Side-chain substitutions in a minibinder against a DUF4177 domain-containing protein

The target, a DUF4177 domain-containing protein from Spartinivicus or possibly one domain of it, has the sequence: MHKIVYTSIKTITVLLLFITPFAQAHDSVQELAYCEAEPDGRNPDCYNISDRRRINSNLRDMLDDGWQLTSVVANSTTGLNYFYFTRLRE

The starting minibinder, of 67 residues, has the sequence: SKEEEKAEIRELLKIAKEQFEQQKETLYDAYRNGQISIDQIIAKLQAVFTAYHIIRKALEKELEELS

Here is the predicted structure of the unmutated complex.
């Protein structure tokens, strides 16, 4: 029993993947970033997707730096909220 | 042995973390290259976060049960 479950976990861990790429025109004027945080916004961990840099900011600093909050996703599985920010490129 | 099983689980955790980071990078690149929209990368990232959390928690639970 334990070994069967263990083997299944190994198989699932190797699994993953599958990106369905498809070409689609999009407006490249906007930078995109997101912050992963506790539901109340504490302890944010932020990343700028457009320039591949971590952002050492809290949610308030993101707004002060000209980011606009575009979406908030409450992920019940991770127990965290994901705050997505956009900003017009200069 | 118990120690061998724990070492295998720690290796699986390392592999899962590496795959998680790679999946994020692939999605970031797809967005930066114009291959997916903002709405698409948000949905796909959430799926990646969810899948990694499930796998990591299951492996951590197994590791804890062996301790």
């Amino acid at each position: 029993m334990h070994k069967i479950v263990y083997t299944s976990i190994k198989t699932i861990t190797v699994l993953l993947l599958f990106i369905t790429p498809f070409a689609q025109a999009h407006d490249s004027v906007q930078e995109l970033a997101y912050c992963e945080a506790e539901p109340d916004g504490r302890n944010p961990d932020c990343y700028n997707i457009s320039d591949r840099r971590r952002i050492n900011s809290n949610l308030r600093d993101m707004l002060d730096d000209g980011w606009q909050l575009t979406s908030v996703v409450a992920n019940s599985t991770t127990g965290l909220n994901y705050f997505y920010f956009t900003r017009l490129r200069e | 042995s118990k120690e061998e099983e724990k070492a295998e689980i720690r290796e699986l955790l390392k592999i899962a973390k590496e795959q998680f980071e790679q999946q994020k990078e692939t999605l970031y690149d797809a967005y930066r290259n114009g291959q997916i929209s903002i709405d698409q990368i948000i949905a796909k990232l959430q799926a990646v976060f969810t899948a990694y959390h499930i796998i990591r928690k299951a492996l951590e639970k197994e590791l804890e049960e062996l301790s």

The site consists mainly of target strands and adjoining loops. The binder's first helix lies against target L32, Y34, Y47, I49, S50 and R52, while its second extends across target V73, N75, T77, T78, Y82 and Y84. The starting design also reaches target L16 and T20, nearer the N-terminus. All structures and binding outcomes here come from computation rather than experiment. Each step modifies the parent, the best design so far.

1. E8I, E25K and H53R are introduced together. E8 has no lasting partner, E25 grazes target Y47 and R52, and H53 rests against target T77 and T78, hydrogen-bonding to the T77 backbone. Through these substitutions, predicted affinity falls sharply. The variant cannot be placed reliably, perhaps partly because arginine fits the threonine loop less well than histidine. The parent is retained.

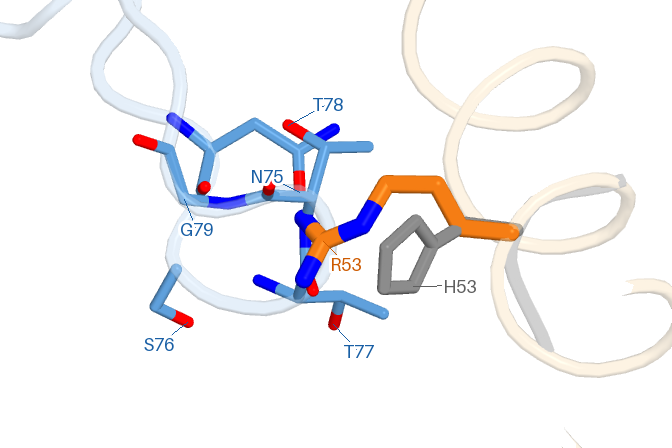
H53R is laid onto the parent's pose near target N75, T77 and T78, with the old side chain gray, the new orange and target residues blue. Dashes in these pictures mark polar contacts in a single prediction; some don't hold up in repeat predictions, and the text doesn't count them.

2. The substitutions are L12S and Q19Y in the first helix and K44L in the second. L12 makes no steady contact, Q19 touches target L16, and K44 hydrogen-bonds to target T20. It would seem that they leave predicted affinity higher, and the variant becomes the parent. In a shifted pose, Y19 meets target I9 and hydrogen-bonds to T13, L44 meets target I19, and S12 brushes target H2 and V5. Binder A51 and L59 gain target I12 and V5, respectively. Broader nonpolar contact with the N-terminal segment may explain the gain, although no substitution is isolated.

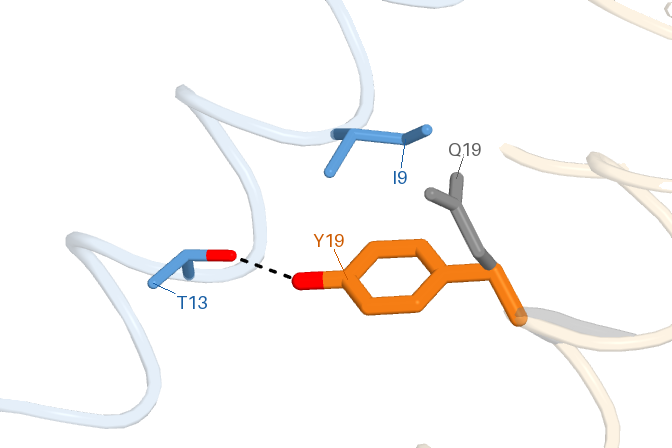
Q19Y is shown beside target I9 and T13, with the old binder laid onto the new pose.

3. Y19T alters the tyrosine against target I9 and T13, and F49I the second-helix ring against target Y34 and Y82. Assuming the binder acquires both, the complex is expected to be far less stable, and the parent stands. No dependable pose emerges, plausibly because smaller, branched side chains cannot cover the surfaces that the rings did.

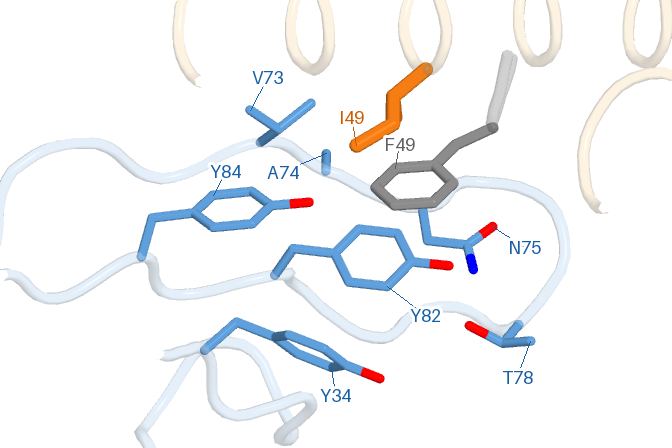
F49I is shown among target Y34, Y82 and Y84.

4. T50K and H53R replace residues that hydrogen-bond to target N75 and the T77 backbone, respectively. With the binder so modified, computed affinity drops steeply, and neither is kept. K50 has no steady partner, and R53 moves to target S76. The shifted binder gains contacts through K24 and I38 but loses the hydrogen bonds of Y19 and Y28. Long cationic side chains probably cannot reproduce the close polar fit at this loop.

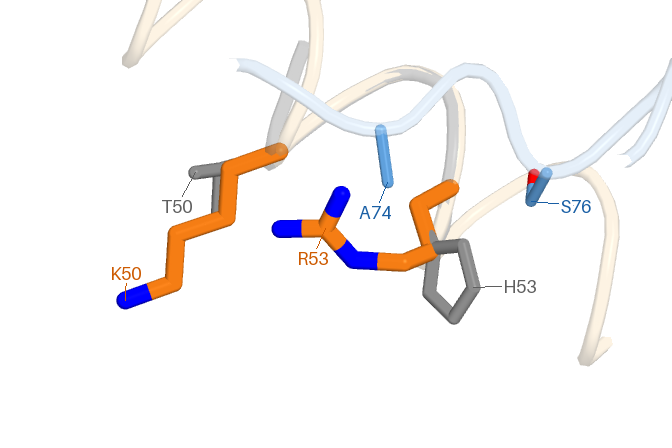
H53R and T50K appear near target A74 and S76, with the old binder laid onto the new pose.

5. Q35D changes a loop residue touching target P21. Q46M changes a second-helix residue that lies against target V73 and Y82 and hydrogen-bonds to N75 and Y84. The pair appears to leave modelled affinity much lower and is discarded. The binding geometry is unresolved, but methionine's inability to replace the amide's hydrogen bonds is a likely contributor.

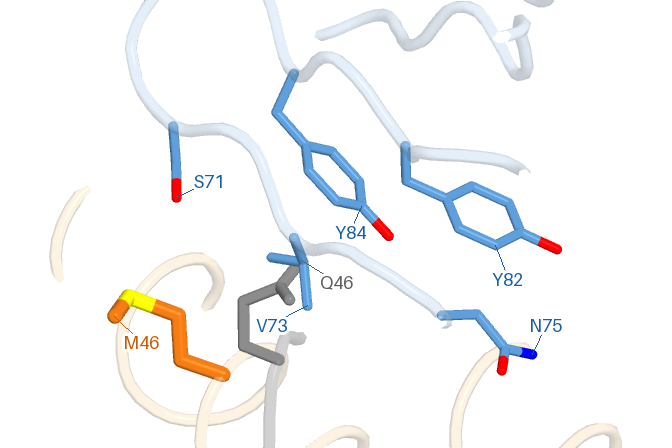
Q46M is shown with target V73, N75, Y82 and Y84.

6. S37H and Q40M affect a loop serine that skims target Q24 and D27 and a second-helix glutamine against target F22. Should the binder acquire them, the predicted complex will be much less stable, so the parent remains. No reliable pose is found, and the parent's modest contacts here do not explain so large a loss.

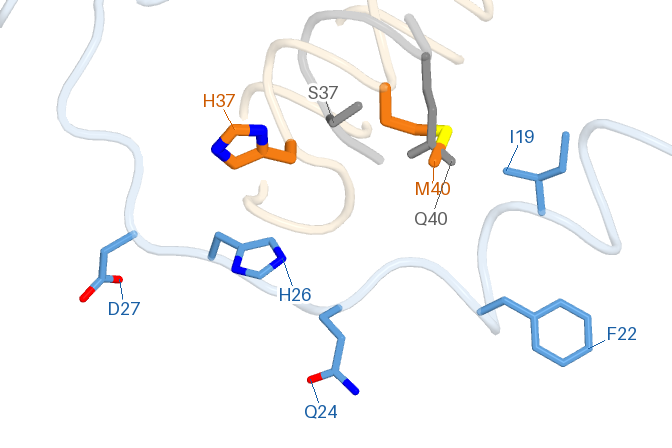
S37H and Q40M are shown near target F22, Q24 and D27.

7. R32M is paired with A51K. R32, in the first helix, hydrogen-bonds to the backbone of target I49 and touches target S50 and the similarly charged R52, while A51 contacts target I12. Through this pair, predicted affinity rises, and the variant becomes the parent. M32 lies against target V29 and S50, whereas K51 has no steady partner. The pose shifts, bringing binder Y28, Y31 and I41 against target R52, V29 and L32, respectively, while Y19 loses its contacts and Y28 no longer rests on target Y34. Relief of repulsion with target R52 is a plausible cause, though the two substitutions cannot be separated.

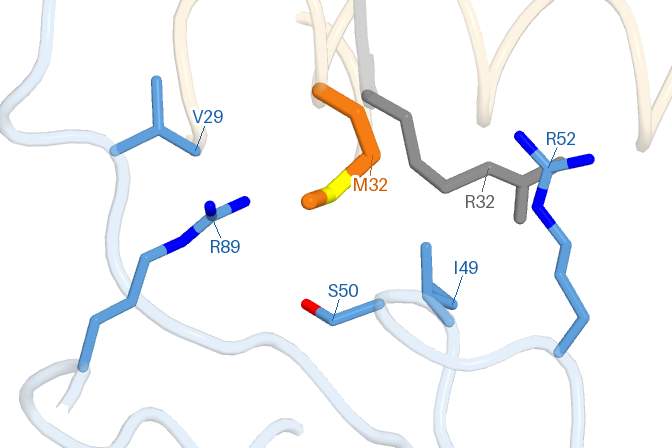
R32M is shown with target V29, I49, S50 and R52.

8. F49K and H53R replace the ring against target Y34 and Y82 and the histidine against target T77 and T78. It would seem that they leave computed affinity far lower, and the parent is kept. No convincing arrangement results. Lysine probably suits the tyrosine surface poorly, and arginine may again disturb the loop contact.

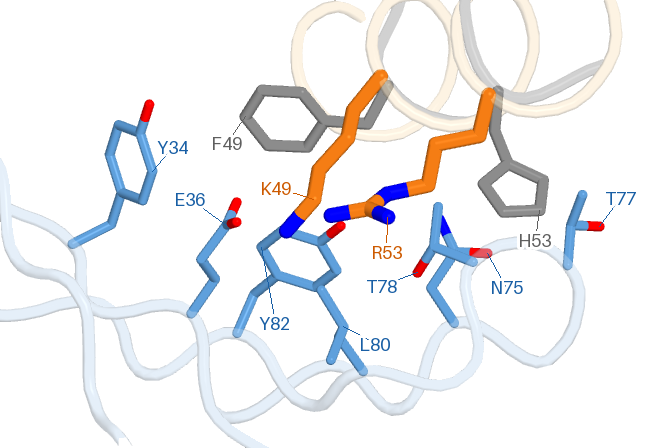
F49K and H53R are laid onto the parent's pose near target Y34, T77, T78 and Y82.

9. K24R alters a first-helix lysine that grazes target Y34, and T50I a threonine that bonds to target N75 and touches T77. Assuming both are made, the modelled complex will be far less stable, so neither is carried forward. R24 hydrogen-bonds to target Y34 and contacts Y47. I50 still touches target N75 and T77 but lacks a hydroxyl, and the lost hydrogen bond may outweigh the added contacts.

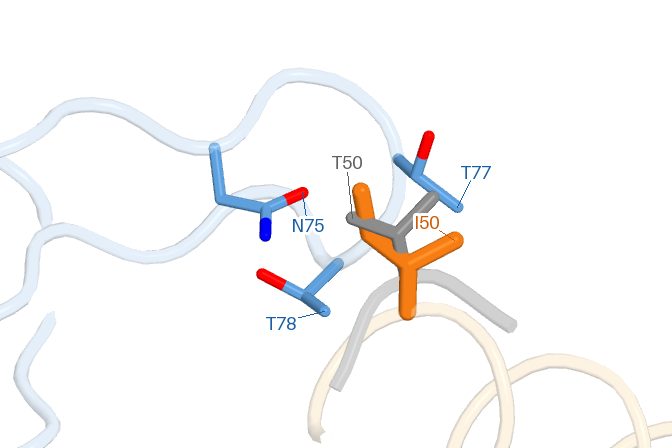
T50I is shown beside target N75, T77 and T78.

10. K24R is next combined with E25D and L45T. K24 lies at the edge of target Y34, E25 forms a salt bridge with target R52, and L45 brushes target I49 and Y84. Through these changes, expected affinity falls greatly, and the parent stays. R24 meets target Y47 and T45 hydrogen-bonds to target Y84, while D25 touches target R52 without the salt bridge. Aspartate may be too short, although K24R, shared with the previous step, could also contribute.

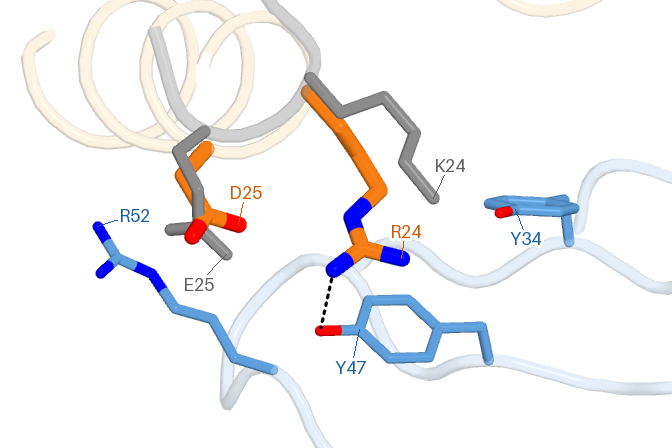
E25D and K24R are shown with target Y34, Y47 and R52.

11. L45I and Q46E modify the leucine near target I49 and Y84 and the glutamine bonded to target N75 and Y84. They appear to leave predicted affinity much lower and are not retained. I45 rests against target Y84 and E46 preserves the glutamine's contacts, while binder Y28 loses target R52. These contacts hardly explain the loss, which might reflect the cost of partly burying a carboxylate.

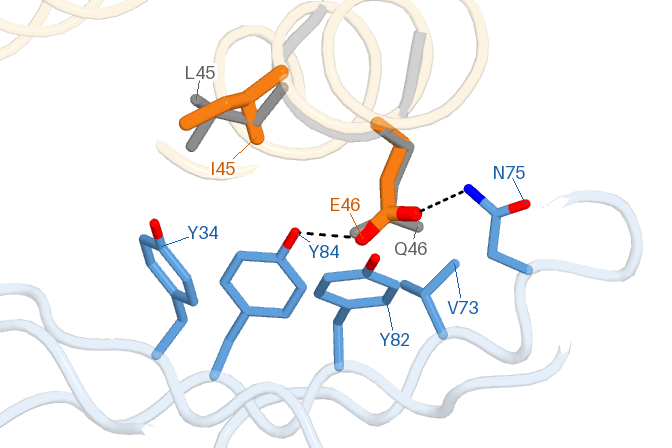
Q46E and L45I appear near target N75, Y82 and Y84, with the old binder laid onto the new pose.

12. This step combines Y31R, F49N and I54R. Y31 contacts target V29 and L32 and hydrogen-bonds to the Q30 backbone, F49 meets target Y34 and Y82, and I54 touches target T77. If the binder acquires all three, the complex is predicted to be far less stable, and the parent is unchanged. No trustworthy pose remains, presumably because polar groups replace nonpolar surface on both helices.

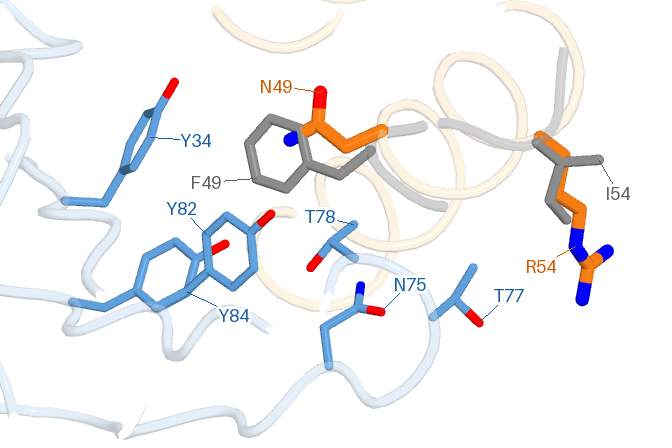
F49N and I54R are laid onto the parent's pose near target Y34, T77 and Y82.

13. I42E and F49E replace second-helix residues, the former against target Y84 and the latter against target Y34 and Y82. With these substitutions, modelled affinity declines steeply, and both are dropped. The binder's position is uncertain, but carboxylates would probably shed water against these rings with little compensation.

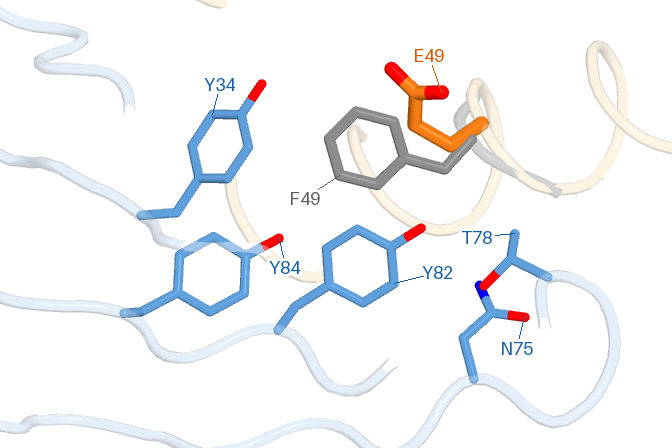
F49E is laid onto the parent's pose among target Y34, Y82 and Y84.

14. Y31H, L45I and Q46I alter, in order, the contact with target V29, Q30 and L32, a light contact with target I49 and Y84, and the hydrogen bonds to target N75 and Y84. It would seem that they leave expected affinity far lower, so the parent persists. No pose is well supported. Isoleucine cannot supply the amide's bonds, and histidine offers less nonpolar surface than tyrosine, so either may contribute.

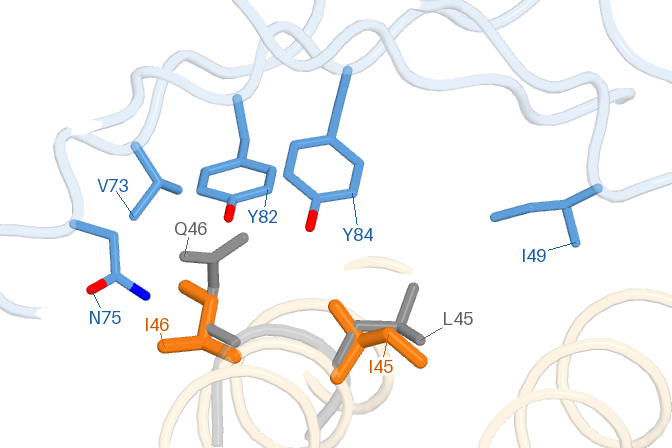
Q46I and L45I are laid onto the parent's pose near target V73, N75 and Y84.

15. F49K and H53K exchange the rings facing target Y34 and Y82 and target T77 and T78 for lysines. Assuming the binder takes both, the computed complex will be much less stable, and neither is adopted. The variant has no reliable placement, which suggests, as in step 8, that flexible cations substitute poorly for these rings.

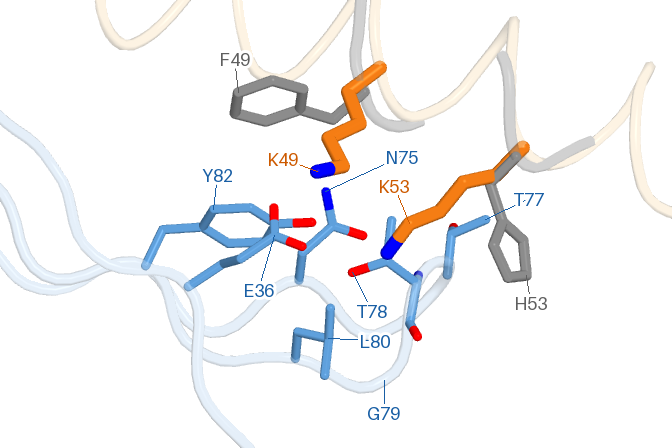
F49K and H53K are laid onto the parent's pose near target T77, T78 and Y82.

16. K24H, L45M and Q46N are made together. K24 and L45 touch the target only lightly, whereas Q46 engages target V73, N75, Y82 and Y84. Through these substitutions, predicted affinity falls sharply, and the parent is retained. In a shifted pose, H24 and M45 remain marginal, while N46 keeps target V73 and N75 but loses Y82 and Y84. The shorter amide probably cannot span this part of the site.

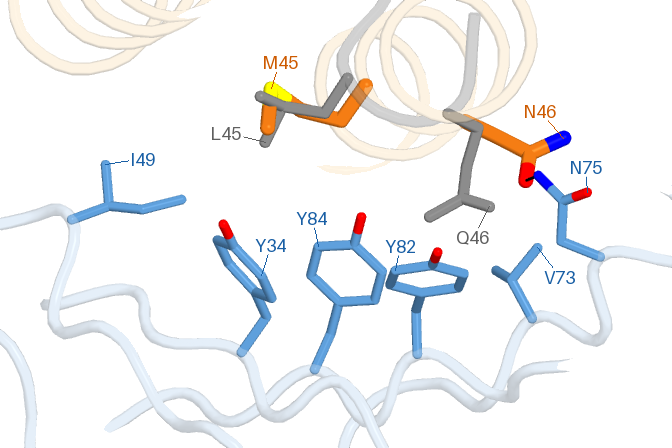
Q46N and L45M are shown with target V73, N75, Y82 and Y84.

The best design arises at step 7, carries L12S, Q19Y, R32M, K44L and A51K, and is predicted to bind far better than the start. Its sequence is: SKEEEKAEIRESLKIAKEYFEQQKETLYDAYMNGQISIDQIIALLQAVFTKYHIIRKALEKELEELS

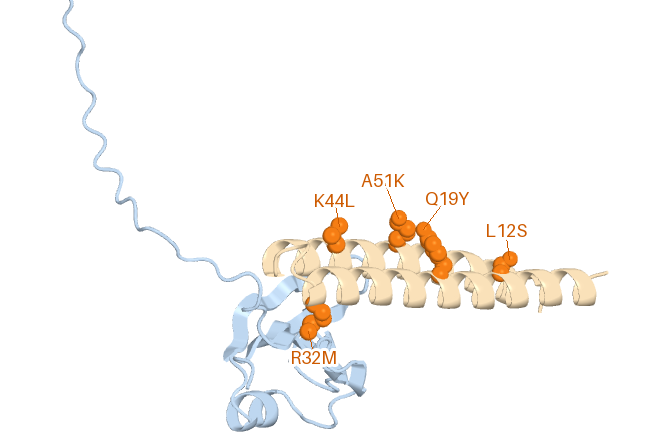
The whole final complex is shown with the target pale blue, the binder pale orange and side chains differing from the start as orange spheres.

The predictions favor a second helix that combines nonpolar packing with short-range hydrogen bonds. This means an aromatic F49 against target Y34 and Y82, a neutral Q46 long enough to bridge target N75 and Y84, a T50 hydroxyl for target N75, and H53 at the target T77 backbone, flanked by nonpolar I41, I42 and I54. On the first helix, they favor aromatic Y28 against target Y47 and I49, Y31 against target V29 and L32, an uncharged M32, and acidic E25 and D29 paired with target R52. Binder positions 12, 19, 44 and 51 lie outside the final modelled interface.

Because substitutions always come in groups, each preference is an inference. With that reservation, the predictions disfavor removing the ring at binder position 49, shortening or charging Q46 or making it nonpolar, losing the hydroxyl at 50, and placing lysine or arginine at 53.